Side-chain substitutions in a minibinder against ribosomal protein bS20

The starting design was a 90-residue minibinder that laid its third and fourth helices against a helical face of small ribosomal subunit protein bS20 from Spirochaetota. All structures and effects described here came from computer prediction rather than measurement.

Target: MAIHKSVLKRERQTDVARLRNRIIKSKVHTAKLRLEQAIISKDKEDSYARLSTFMSEVDKSVKRGIFQRNKGARLKSRATKKVKIAFNEMLVK

Starting design: QNLENANLAIDLNGDGSPEDAENPLVRAQIARIEALVEALGIDEDAEARLDYINAEIDFVEDDDSEEGRIYRRALRIMRRQVEAELRAQQ

Folding the sequences together gives this model.
């Protein structure tokens, strides 16, 4: 009788957490695709804006436990390197 | 019952089927990766392309979405091709 109320509340909270984590994961994927499209289009300004968004979404995913901390660091490092290689950061003055 | 969970049904060919290479969603991912490889200036460097592909597999390996599965299939096809290219250079 009363026991089922606490179980049902915990199940709803678990469902909310699963949905939120799925949304965060989807945002990482979307941010990555938009960053890569900006790089393919050779749009430097858009690429750096998209890099910032991607790094933010990766940080959120690490905080939520979706990615391990070391994986998040690798993803951010690789994304930064891709943008710098694509636009030859050393030639920009 | 366990058909959707059985890797046997997915691995009937067991070799990264040529039909995956003809899947339009998989082909679209391959084309996007090739455009990115060209934009990064590594299209002629097979070792750099392999490193990129392996890094992308690392990103997507835990993604159980349909989009993630399609991307992994594209990456596996491209990895096999690059590995074959590297072997031919020896």
């Amino acid at each position: 009788m009363a026991i089922h109320k606490s179980v049902l509340k915990r199940e709803r909270q678990t469902d909310v957490a699963r949905l939120r984590n799925r949304i965060i994961k989807s945002k990482v994927h979307t941010a990555k695709l938009r960053l890569e499209q900006a790089i393919i289009s050779k749009d430097k300004e858009d690429s750096y804006a998209r890099l910032s968004t991607f790094m933010s979404e990766v940080d959120k995913s690490v905080k939520r436990g979706i990615f391990q901390r070391n994986k998040g660091a690798r993803l951010k490092s690789r994304a930064t390197k891709k943008v710098k290689i694509a636009f030859n950061e050393m030639l920009v003055k | 019952q366990n058909l959707e969970n059985a890797n046997l049904a997915i691995d009937l060919n067991g070799d990264g089927s040529p039909e995956d290479a003809e899947n339009p969603l998989v082909r679209a991912q391959i084309a996007r990766i090739e455009a990115l490889v060209e934009a990064l200036g590594i299209d002629e460097d097979a070792e750099a392309r392999l490193d990129y592909i392996n890094a992308e597999i690392d990103f997507v390996e835990d993604d159980d979405s349909e989009e993630g599965r399609i991307y992994r299939r594209a990456l596996r096809i491209m990895r096999r091709q690059v590995e074959a290219e590297l072997r031919a250079q020896q």

The binder's third helix covered the target's I39 and I40, while its fourth lay along a surface rich in lysine and arginine.

The first variant, L36→R, replaced a binder leucine nestled against the target's E36, I39 and I40. It was predicted to bind far worse. The arginine only grazed that glutamate, the binder shifted, and its R32 lost a salt bridge to the same residue. A charged group probably suited the isoleucine patch poorly.

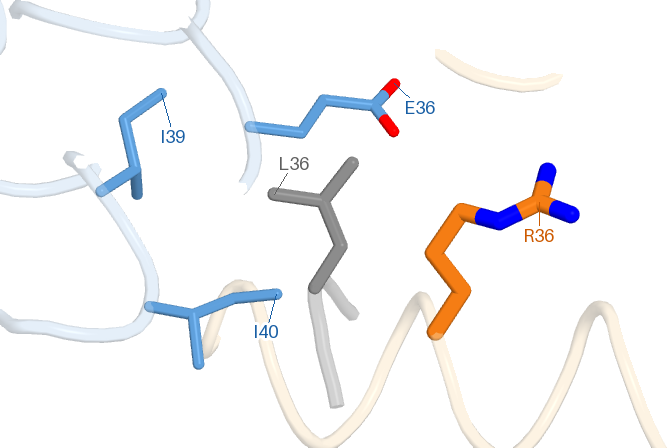
L36→R beside the target's E36, I39 and I40, with the old side chain gray, the new one orange and target residues blue. Only one of the repeated predictions is pictured each time, with dashes for its possible hydrogen bonds; a bond that most other predictions lack is treated as absent in the text.

Next came A39→W, A55→E and F59→R together. The binder's A39 had touched the target's I39 and I40, A55 its R78, and F59 its V28, K32, L75 and K71. This variant ranked far lower and had no reliable placement. Crowding or lost nonpolar contact could be responsible, but the substitutions could not be separated.

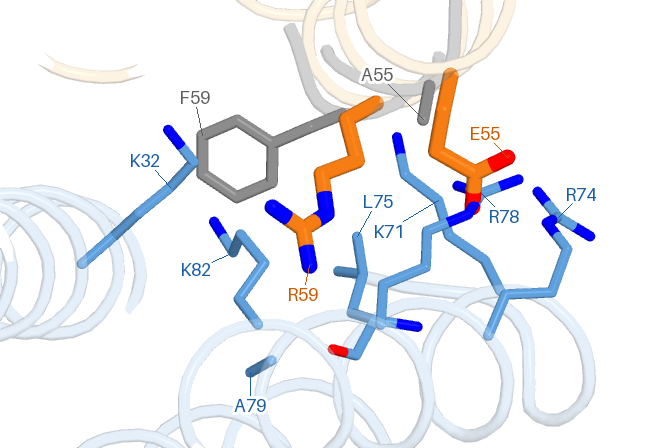
F59→R and A55→E laid onto the earlier pose, near the target's K32, K71, R74, L75, R78 and K82.

A35→N and A55→L changed alanines resting on the target's I40 and R78, respectively. The result was a much poorer predicted binder. Both contacts survived, but the binder moved and its D58 lost bonds to the target's K71 and R78. Added bulk at either site may have displaced it.

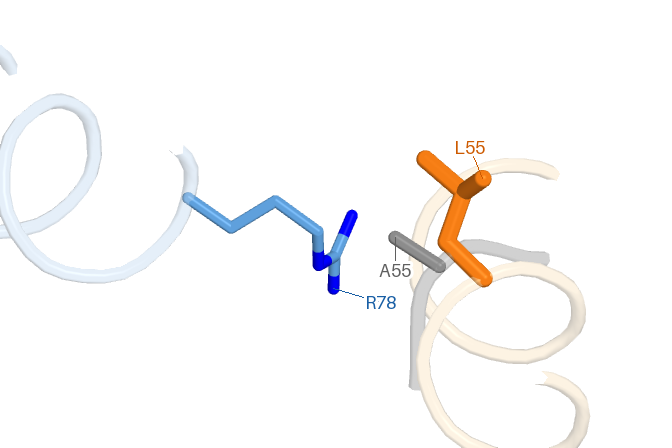
A55→L beside the target's R78.

E56→Y was paired with E67→N. The binder's E56 had formed salt bridges with the target's K32 and K82, whereas E67 only brushed its H29. The pair ranked far lower, with no dependable docking. Losing the acid between those lysines was a plausible cause, though it was not tested alone.

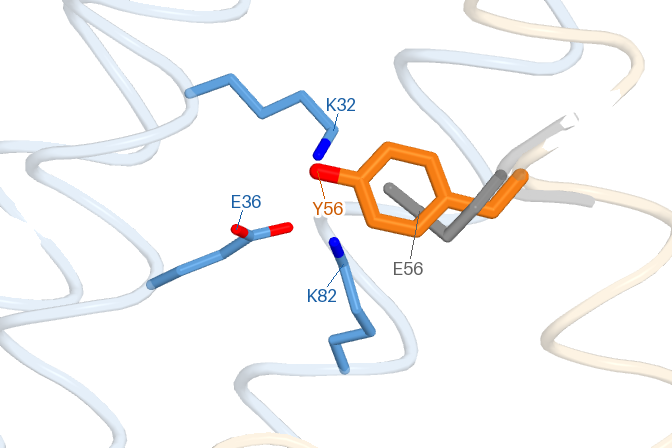
E56→Y laid onto the earlier pose, near the target's K32, E36 and K82.

A35→R altered only the alanine on the target's I40. Predicted binding was essentially unchanged. Arginine kept the contact, perhaps using its hydrocarbon stem while its charge stayed in solvent.

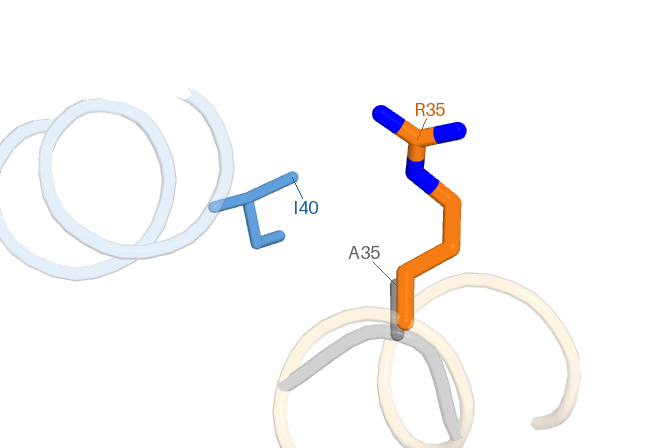
A35→R beside the target's I40.

A55→G removed the methyl group lying against the target's R78. This variant was expected to be a stronger binder and became the working design. Glycine scarcely touched the arginine, so the benefit may have come from giving that long side chain room.

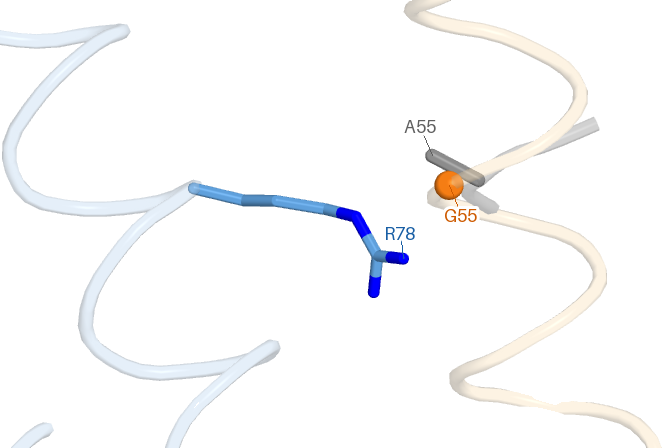
A55→G beside the target's R78.

E61→K reversed the charge of a binder residue in marginal contact with the target's K71. It ranked lower than the working design. The lysine found no lasting partner, and the binder's D58 lost its salt bridge to the target's R78. Extra positive charge was probably unwelcome beside this basic surface.

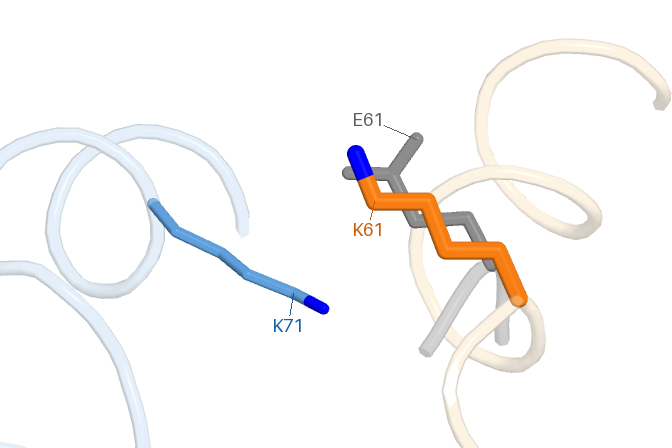
E61→K near the target's K71.

I57→L and F59→L followed. The binder's I57 had no regular target contact, while F59 sat against the target's V28, H29, K32 and L75. The combination was a better predicted binder, and both substitutions were carried forward. L57 stayed off the interface, but L59 lay against the target's K71, R74, L75 and R78, keeping a backbone hydrogen bond to K71. The binder's Y52 gained hydrogen bonds to the target's R78 and K82, which may have offset contacts lost by D58.

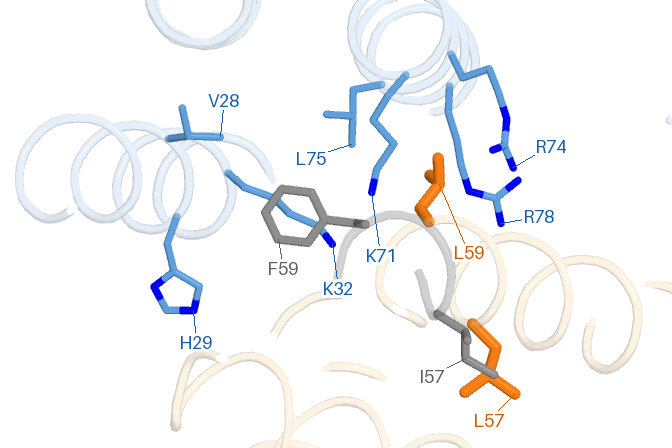
F59→L and I57→L with the target's V28, H29, K32, K71, R74, L75 and R78.

L40→V shortened a binder side chain that reached the target's K82, I85 and A86. The variant was predicted to bind much worse. Valine missed A86, the binder shifted, and Y52 lost its new hydrogen bonds. This arrangement apparently relied on leucine's reach.

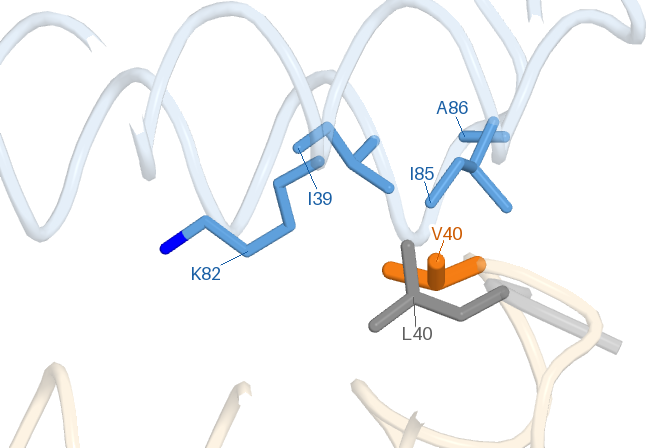
L40→V near the target's I39, K82, I85 and A86.

L59→A trimmed the leucine lying among the target's K71, R74, L75 and R78. A weaker binder was expected. Only the backbone hydrogen bond to K71 remained, suggesting that the side chain's nonpolar contact mattered.

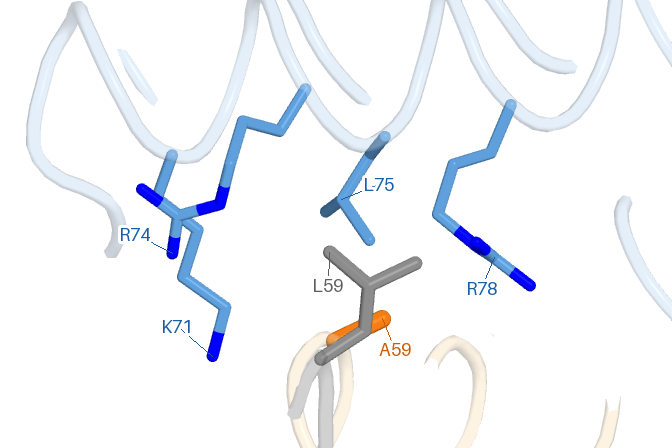
L59→A with the target's K71, R74, L75 and R78.

N5→E, A48→L and L59→F changed two binder residues without steady target contacts, plus that same leucine. Together they ranked lower. E5 remained unengaged, L48 reached the target's V92, and F59 returned to its V28, H29 and K32. The binder's Y52 lost its hydrogen bonds, a possible cost, though no single substitution could be blamed.

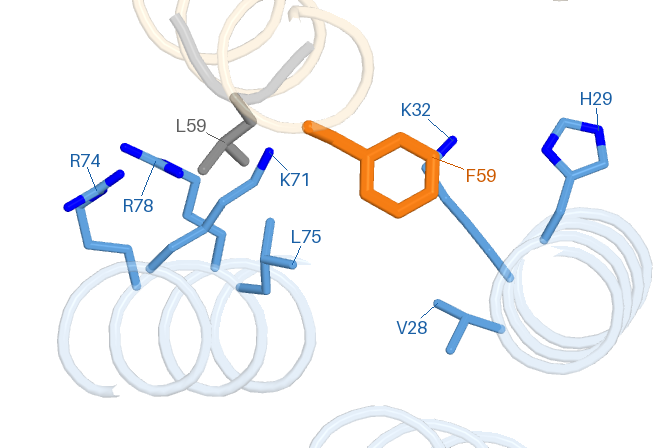
L59→F with the target's V28, H29, K32, K71, R74, L75 and R78.

L59→F was then made alone, again replacing the leucine beside the target's R74 and R78. It was a poorer predicted binder. The ring settled toward the target's V28 and H29, and the binder's D58 regained contacts while Y52 lost its hydrogen bonds. In this background leucine was preferred, perhaps because it permitted those bonds.

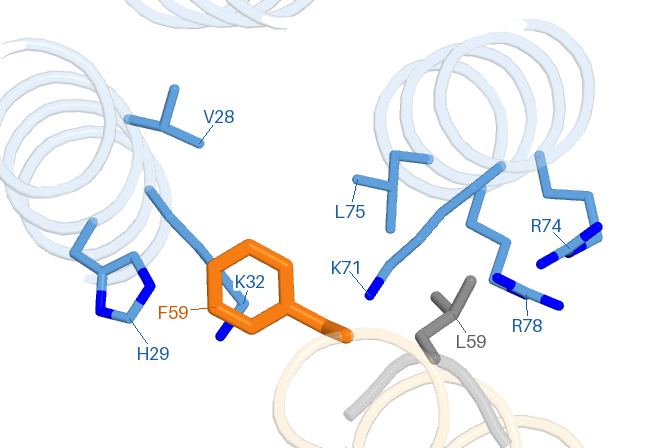
L59→F alone, among the target's V28, H29, K32, K71, R74, L75 and R78.

R32→E, L36→F and L59→I came together. The binder's R32 had paired with the target's E36, L36 had covered its I39 and I40, and L59 had lain by its L75. The variant ranked far lower and found no convincing position. Placing an acid opposite the target's glutamate may have hurt, as may either change of shape.

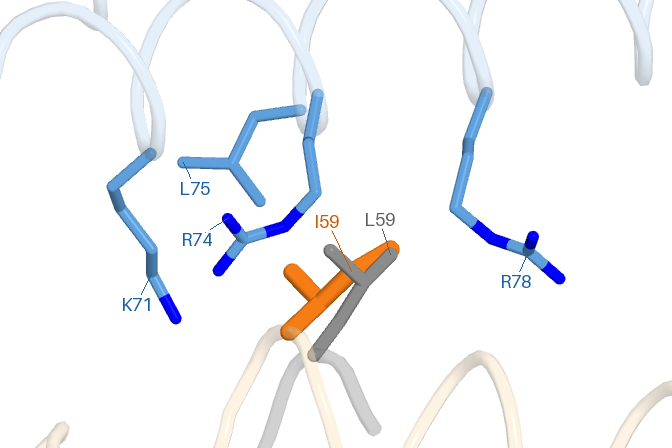
L59→I with the target's K71, R74, L75 and R78.

L36→M, L59→F and S65→T altered those same two leucines and a binder loop serine with no stable target contact. This variant was predicted to bind better and became the working design. M36 kept the contacts with the target's E36, I39 and I40, F59 returned toward its V28 and H29, and T65 stayed clear. Since L59→F alone had ranked lower, the gain presumably required one or both companions. Flexible methionine may have fitted the isoleucines better, but the contacts did not settle this.

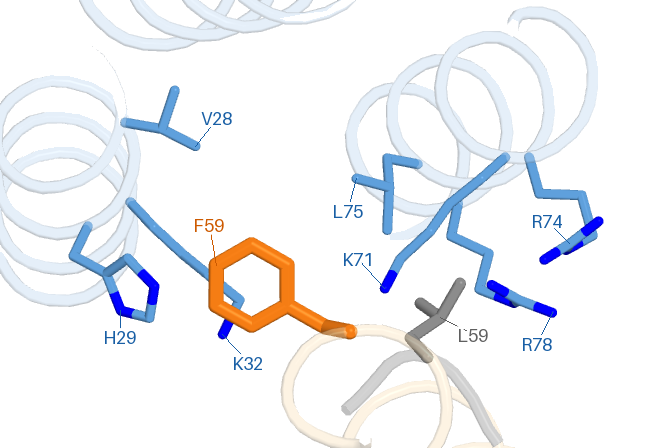
L59→F with the target's V28, H29, K32, K71, R74, L75 and R78.

L40→V was made in this background, where the binder's leucine touched the target's K82 and I85. It ranked about level, and leucine was retained. Valine touched only I85. The contact with the target's A86 and the hydrogen bonds from the binder's Y52 were already absent, so there was possibly less to lose than before.

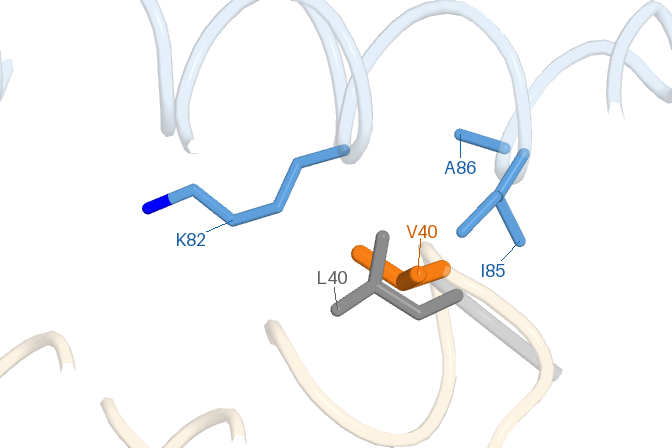
L40→V near the target's K82, I85 and A86.

I10→L, E19→A and A28→Q changed binder residues with no persistent target contact. The ranking hardly moved, and the working design stood. The replacements also stayed off the interface, which probably explained the indifference.

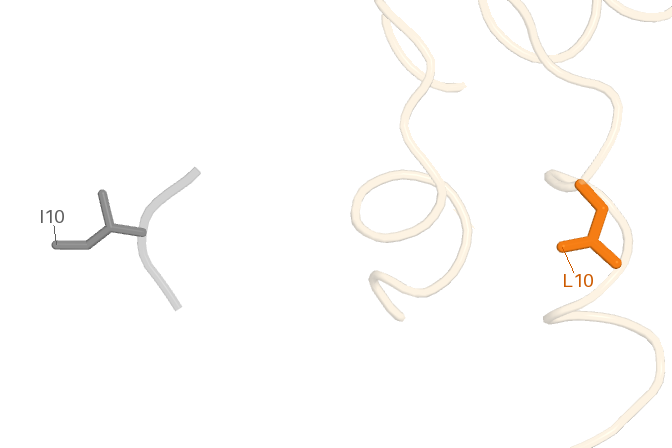
I10→L, with the old binder laid onto the new pose and no target residue near enough to draw.

The best design overall carried L36→M, A55→G, I57→L and S65→T, with F59 restored. It ranked far higher than the start, and its interface was confidently predicted.

Final design: QNLENANLAIDLNGDGSPEDAENPLVRAQIARIEAMVEALGIDEDAEARLDYINGELDFVEDDDTEEGRIYRRALRIMRRQVEAELRAQQ

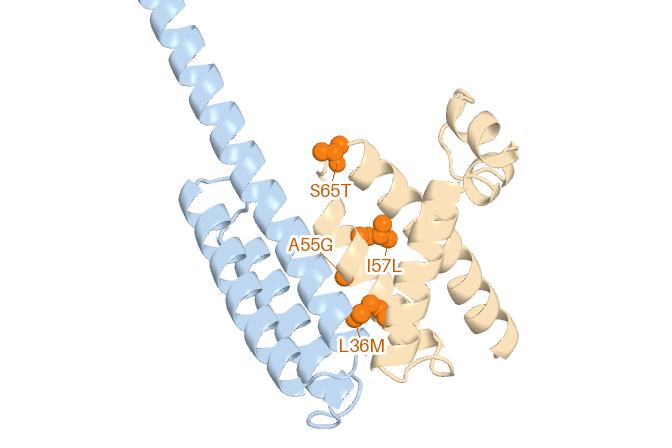
The final complex, with the target pale blue, the binder pale orange and side chains differing from the start as orange spheres.

The predictions favored a binder that covered the target's nonpolar patches and matched its charges. Binder position 36 suited leucine or methionine against the target's I39 and I40. Position 59 needed a substantial nonpolar side chain near the target's L75, with leucine or phenylalanine depending on the background. Leucine at binder position 40 was the safer choice against the target's I85, and glycine was preferred at 55 beside its R78.

The best design also kept the binder's R32 opposite the target's E36, its E56 between the target's K32 and K82, and its D58 against the target's R74 and R78, although none was tested alone. The predictions argued against arginine at binder position 36, lysine at 61, alanine at 59, and assuming that a substitution behaves alike in every background.